The target is the extradiol ring-cleavage dioxygenase class III enzyme subunit B domain-containing protein from Candidatus Kuenenbacteria.

Target sequence: MLSSAAFCPHPPLSVPAIGQANLAALATTLNSFQKLNLELLALKPDTLILISPQHQKKSAQLIINSAPQYLGSLENFGDLATKIEFSSDPDLLSALQKTDQQLKNGMNFIFEAEPALDYGATIPLYHLAKNLIGVKLLVLYPPADAPLSYNLELGKILQKVLKNSEKKIALIASGDLSHKLSEDSPVGVSPRAKEFDHTLIQMLKHKKIAELIALDPALSIEAEECALGPLTLLLGILYRVPYAPKVLSYEHPFGIGYLTMKMELK

Starting minibinder: MRPDLRIYARRDPRDGRIYYYIFYDGRWYRWKPGEPLRRIRNPKVRARVILYVAYNGDQDPDEEDEIFDDLDEDDFPR

Co-folded model of the target and the binder:
Amino acid sequence: MLSSAAFCPHPPLSVPAIGQANLAALATTLNSFQKLNLELLALKPDTLILISPQHQKKSAQLIINSAPQYLGSLENFGDLATKIEFSSDPDLLSALQKTDQQLKNGMNFIFEAEPALDYGATIPLYHLAKNLIGVKLLVLYPPADAPLSYNLELGKILQKVLKNSEKKIALIASGDLSHKLSEDSPVGVSPRAKEFDHTLIQMLKHKKIAELIALDPALSIEAEECALGPLTLLLGILYRVPYAPKVLSYEHPFGIGYLTMKMELK
Amino acid sequence: MRPDLRIYARRDPRDGRIYYYIFYDGRWYRWKPGEPLRRIRNPKVRARVILYVAYNGDQDPDEEDEIFDDLDEDDFPR
Repeated sequence: MLSSAAFCPHPPLSVPAIGQANLAALATTLNSFQKLNLELLALKPDTLILISPQHQKKSAQLIINSAPQYLGSLENFGDLATKIEFSSDPDLLSALQKTDQQLKNGMNFIFEAEPALDYGATIPLYHLAKNLIGVKLLVLYPPADAPLSYNLELGKILQKVLKNSEKKIALIASGDLSHKLSEDSPVGVSPRAKEFDHTLIQMLKHKKIAELIALDPALSIEAEECALGPLTLLLGILYRVPYAPKVLSYEHPFGIGYLTMKMELK
Repeated sequence: MRPDLRIYARRDPRDGRIYYYIFYDGRWYRWKPGEPLRRIRNPKVRARVILYVAYNGDQDPDEEDEIFDDLDEDDFPR
């Protein structure tokens, strides 16, 4: 049963060994990570479900990481000390495999055993799962290049699986908004990046889901965002679930839009 | 324990030459072949490099191993 839902960024600079002097520029994001961690510690979920946009290969279908164990490391950013480990949730994996056998209309899941977690998963877990002992993990990757409405439909299918589970489940969608908000960004500046972030945040705050899935693709492309895939899957899982969207923080200290949002279940 | 060495190639779009971001002993450097290593001291520039690695780290094209065989601690300014 779904017991918690949130969206958060995955900034490498939020990890002390990586960010160093730059940590101060992420103060509101760090405060939001701490708040979400404390809530998860109080909730004591059986399983975390993490939706990451950072799969190495693009797929037209949902990818489910079926590895029995996961290892998160941050060596690519020069942090040689951070290692986080999780066991998968075999009961939820079995339920998803059974669901896949019943899918229609050309839908299927891809099951891929990859023990090494991507940084889109590792960084949120580094913060949110701190001191969360014995929790199981499931990592999902939304389809790349699929219409946003397809991700929403996949989310509705996943909702049924979570509803039938007796486990206490916390859901985390990981993504960064625009990558092109200022000259501090290594990938450039787009005048439409600010428009993308503002429009998305307003749609989330006011639950304008129909407008969100109808967003002009050019706006997303110019922003170079990695949030819409995870968000639309999350919103599909929340279909007809009562919740209050709560913005915990938004900042963009390096030209990257970092949104942290709680979907407070009622 | 010997510090780990991590190397990330970047192609300059203006002249097509390759230069490197290097992580060594807790510090980030920029290196262009034929020149001394330069430590990246400005935190803002270091943040930009780390974000570049996040978005481009798996796109390293070629020859980094051979270039770095002869580096020692004296090549890395503090």

However plausible they seem, all structures and binding effects here are computed, not measured.

The mutant R6K+A47V+R48E+D58E is predicted to be neutral and is not kept. In the binder's first helix, Val47 retains alanine's packing against target Leu13 and Phe254 and also reaches Asn22, so slightly more bulk seems tolerable there. Lys6, on the first strand, loses arginine's hydrogen bond to target Asn76, while Glu48 and Glu58 give up only glancing contacts.

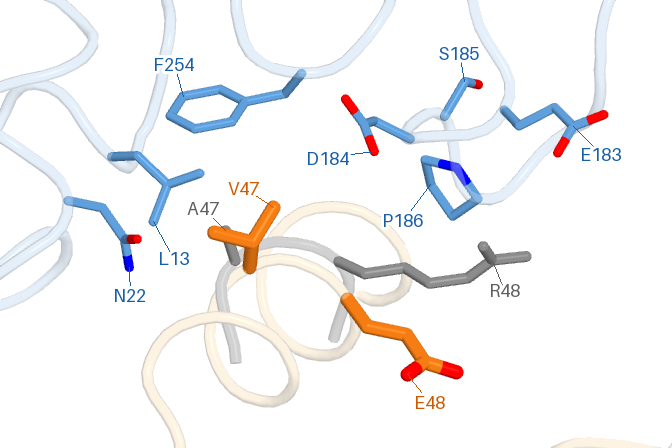
A47V and R48E near target Leu13, Asn22, Phe254 and Glu183 to Pro186, with old side chains gray, new ones orange and target residues blue. Only one of the repeated predictions is pictured each time, with dashes for its possible hydrogen bonds; some don't hold up in repeat predictions, and the text doesn't count them.

With W28L+R48S+L51Q+A54W, predicted affinity decreases sharply, and no reliable complex emerges. Binder Trp28 and Ala54 had both rested on target Phe77, and binder Leu51 on target Leu13, Pro186 and Phe254. Tryptophan may not fit where alanine sat, although the loss of hydrophobic surface at 28 and 51 could also contribute.

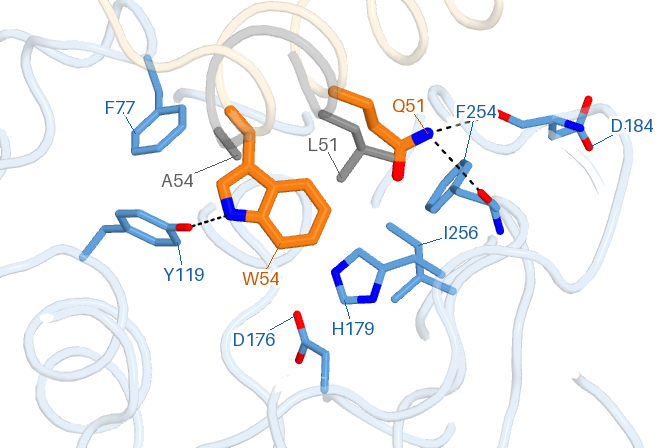
L51Q and A54W among target Phe77, Tyr119, His179, Phe254 and Ile256.

R46Y+Y55W comes out ahead in the prediction and becomes the best design so far. Binder Arg46 only grazed target Gln20 and Ala21, whereas Tyr46 lays its ring against Ile18 and Gln20 and hydrogen-bonds to the Ile18 backbone. Further along the helix, Trp55 keeps tyrosine's contact with target Val187, gives up those with His179, Pro186 and Ile256, and gains a hydrogen bond to Glu224. Both new side chains combine a broad packing face with a hydrogen-bond donor, which may explain the gain despite a lost salt bridge between binder Lys44 and target Asp184.

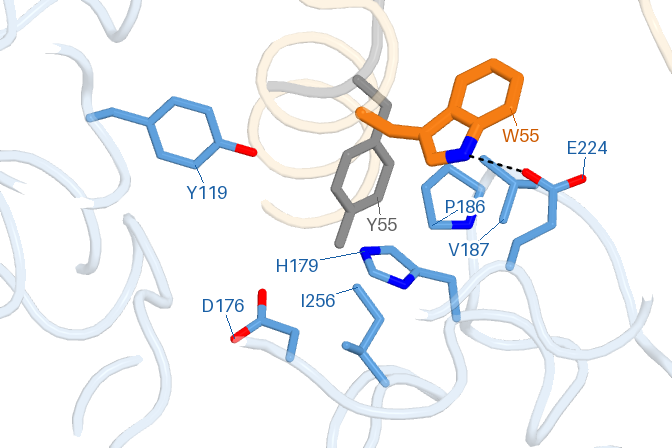
Y55W beside target His179, Pro186, Val187, Glu224 and Ile256.

R48F+I50T+Y52R ranks far worse, leaving the binder without a dependable placement. Its Ile50 had filled a hydrophobic patch formed by target Pro12, Leu13, Ile18 and Phe77, which the smaller, polar threonine would probably cover poorly. The mutant also removes Tyr52's ring from target Pro186 and Arg48's hydrogen bonds to the target backbone at Glu183 and Asp184.

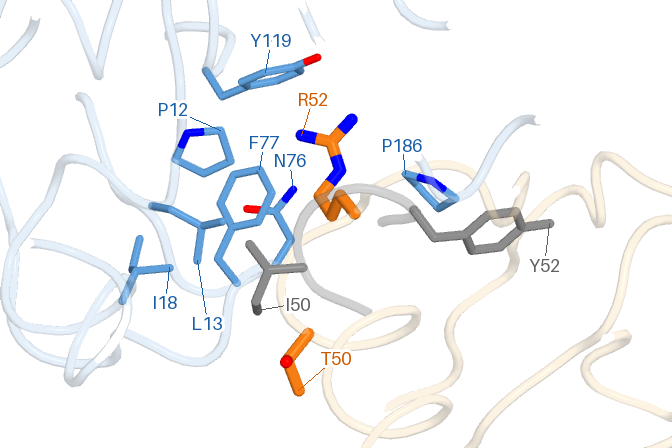
I50T and Y52R, laid onto the earlier design's pose, near target Pro12, Leu13, Ile18, Phe77 and Pro186.

Y46P+L51M+A54E is predicted to be strongly deleterious and likewise yields no trustworthy complex. Proline removes Tyr46's contacts with target Ile18 and Gln20 and may distort the binder helix. Glutamate puts a longer, charged side chain where Ala54 sat against the target's Phe77 and Tyr119 rings. Methionine at 51 is a milder change, but its effect cannot be separated from theirs.

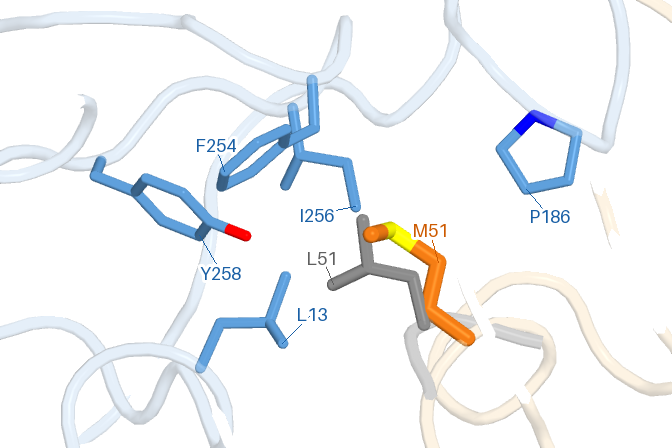
L51M near target Leu13, Pro186, Phe254, Ile256 and Tyr258.

Predicted affinity is essentially unchanged by P43A+D58N, which is set aside. Binder Ala43 loses proline's packing on target Ala21 but keeps the backbone hydrogen bond to Asn22, an interaction that needs no particular side chain. Loop residue 58 only brushes the target in either form.

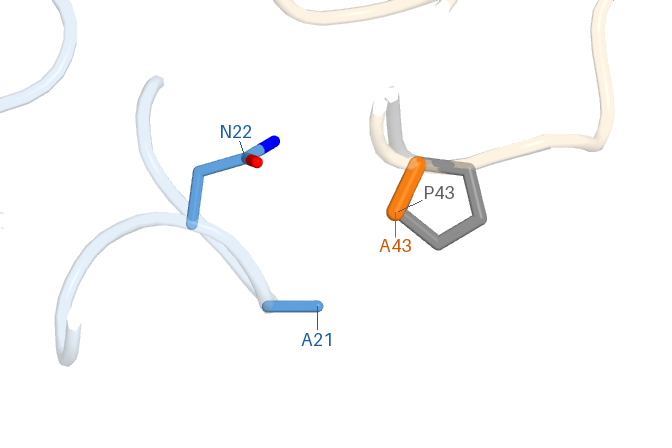
P43A next to target Ala21 and Asn22.

D15T+L37P+E64A ranks better, and all three mutations are carried forward. Binder positions 15 and 37 lie in loops and 64 in the second helix, and none touches the target consistently before or after. The contacts do not explain the improvement, though a stiffer loop or reduced negative charge might play a part.

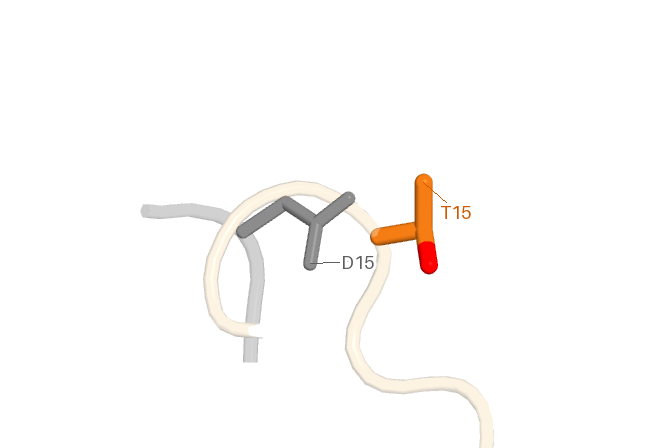
D15T, with no target residue close enough to be drawn.

For D4Y+Y8W, the prediction is about level with the best design so far, which stands. Binder Tyr4 adds target Glu75 to aspartate's contact with Leu80, while Trp8 packs on Asn76 in place of tyrosine's hydrogen bond to that residue's backbone. Binder Arg6 also loses its salt bridge to Glu75, so the added packing may merely offset the lost polar contacts.

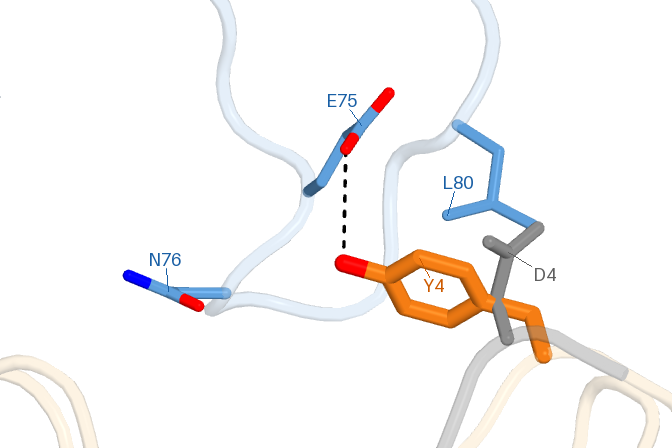
D4Y near target Glu75, Asn76 and Leu80.

R10S+Y46I+V53I is predicted to bind worse. On the binder's first strand, Arg10 had packed on target Pro186 and hydrogen-bonded to its backbone, and the short serine does neither. Ile46 loses all of tyrosine's hold on target Ile18 and Gln20. Since Ile53 still meets target Phe77 as valine did, the losses at 10 and 46 are the likelier causes.

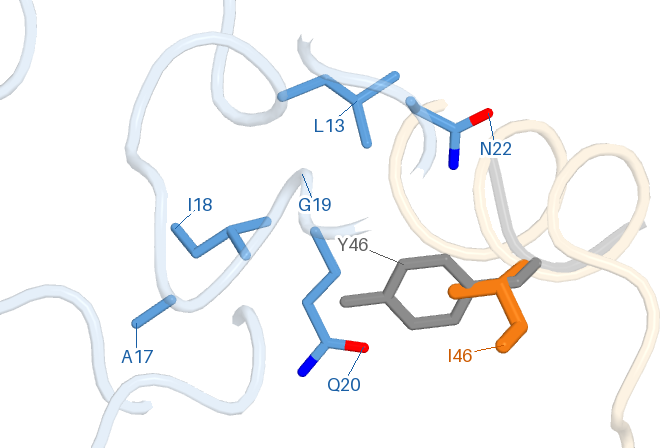
Y46I beside target Leu13 and the stretch from Ala17 to Gln20.

A47M+V53Y comes out far behind in the prediction, with no convincing bound arrangement. Both mutations enlarge compact residues of the binder helix, Ala47 against target Leu13 and Phe254, and Val53 against target Phe77. These sites have accommodated valine and isoleucine respectively, but a long methionine or a tyrosine ring may push the helix away.

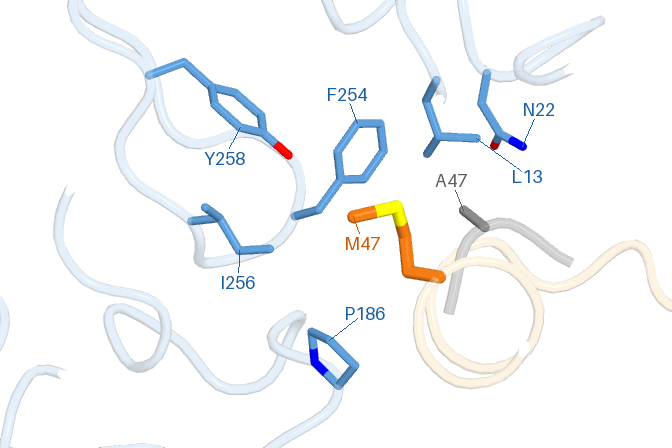
A47M among target Leu13, Asn22, Pro186, Phe254 and Ile256.

R6E+A47F also ranks far worse and gives no credible complex. Binder Arg6 had formed a salt bridge with target Glu75, so glutamate would replace attraction with repulsion. Phe47 again brings a large side chain to the space by target Leu13 and Phe254. Crowding would fit the methionine result, although neither substitution at 47 is tested alone.

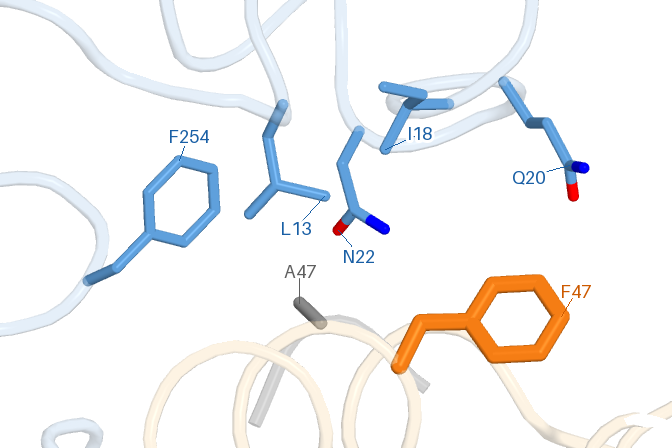
A47F, laid onto the earlier design's pose, near target Leu13, Ile18, Asn22 and Phe254.

The mutant F23L+Y46M ranks about the same and is not adopted. On the binder's second strand, Leu23 extends phenylalanine's contact with target Gly78 to Asn76 and Phe77, although binder Ile50 and Val53 lose touch with Phe77. Met46 gives up tyrosine's interactions with target Ile18 but, unlike isoleucine, still reaches Gln20. The tyrosine's hydrogen bond thus appears dispensable, at least alongside Leu23.

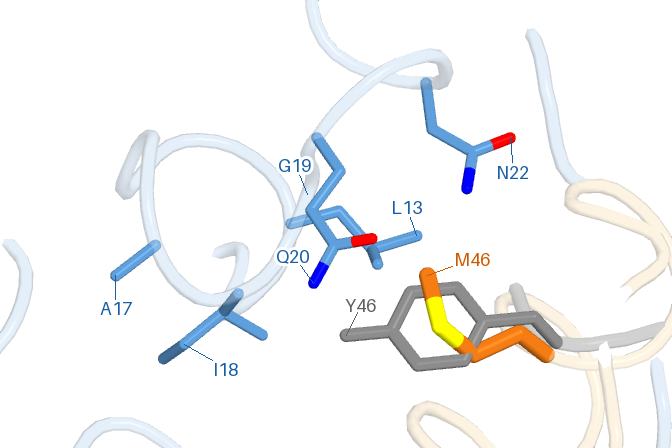
Y46M near target Ile18, Gly19 and Gln20.

Predicted affinity decreases steeply with D4K+A54F. Binder Lys4 trades packing on target Leu80 for a seemingly favorable salt bridge to Glu75. Phe54 touches target Pro12, Phe77 and Tyr119, but alanine's backbone hydrogen bond to Tyr119 disappears, as does binder Tyr52's packing on target Pro186. Together with the tryptophan and glutamate results, this suggests that bulk at 54 keeps the helix from seating closely.

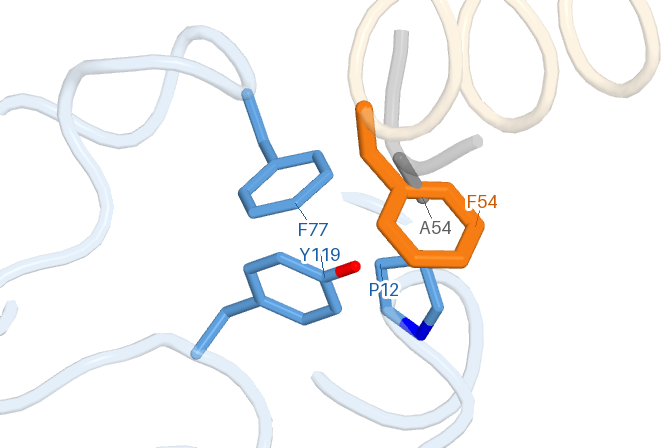
A54F against target Pro12, Phe77 and Tyr119.

P3E+L51E+Y52W+Q59F is predicted to be beneficial and becomes the best design so far. Binder Glu51 loses leucine's contact with target Phe254, but still packs on Leu13, Pro186 and Ile256 and adds a hydrogen bond to Tyr258. A carboxylate may suit this largely hydrophobic site because it finds a hydroxyl partner. The earlier setbacks with glutamine and methionine here both included a larger residue at 54, so they say little about position 51 itself. Trp52 keeps an aromatic face on target Pro186, while the loop residues Glu3 and Phe59, at positions previously out of contact, just skim target Leu80 and Asn76. No single mutation can be credited.

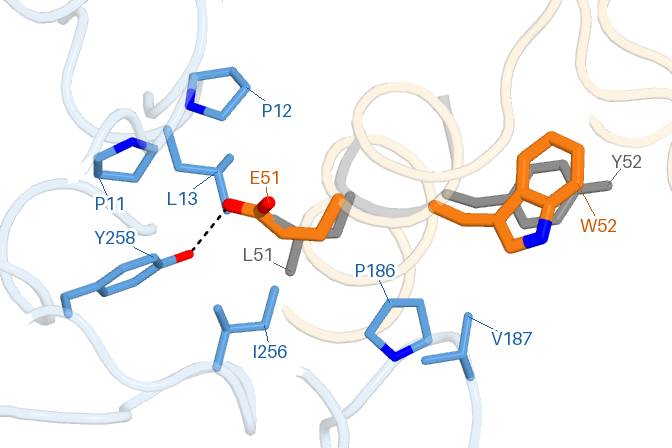
L51E and Y52W near target Leu13, Pro186, Val187, Ile256 and Tyr258.

The best design overall carries P3E+D15T+L37P+R46Y+L51E+Y52W+Y55W+Q59F+E64A. It is predicted to bind far better than the starting design, with a confidently modelled interface.

Final sequence: MREDLRIYARRDPRTGRIYYYIFYDGRWYRWKPGEPPRRIRNPKVYARVIEWVAWNGDFDPDEADEIFDDLDEDDFPR

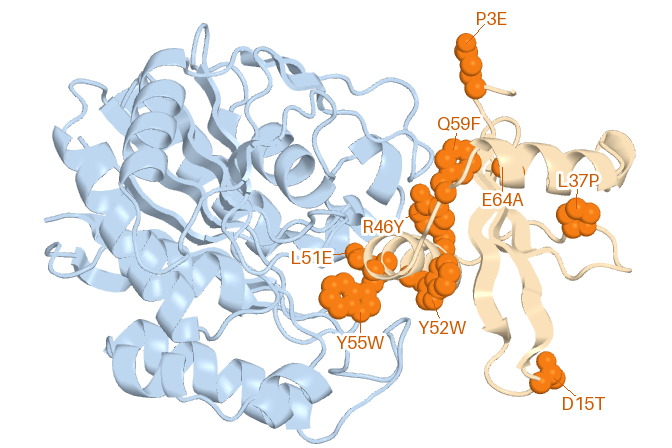
The whole final complex, with the target pale blue, the binder pale orange and side chains that differ from the start as orange spheres.

Against this target, the predictions favor a closely seated first helix with small residues at its tightest points. These are alanine or valine at binder position 47, facing target Leu13 and Phe254, and alanine at 54, facing Pro12, Phe77 and Tyr119. Branched hydrophobic residues complete this core, with binder Ile50 on target Pro12, Leu13 and Ile18, and Val53 on Phe77.

Around the core, the favored side chains both pack and hydrogen-bond: binder Tyr46 with target Ile18, Glu51 with Tyr258, and Trp55 with Glu224. An aromatic residue at 52 covers target Pro186. From the binder's strands, Arg6 and Tyr8 engage target Asn76, Arg10 reaches the Pro186 backbone, and Phe23 and Trp28 cover the Phe77 to Leu80 loop.

The predictions argue most consistently against large side chains at 47 and 54. With less certainty, since these mutations always come with others, they also disfavor tyrosine at 53, a small polar residue at 50, proline at 46, an acid at 6 facing target Glu75, and stripping the contacts at 10 and 46 together.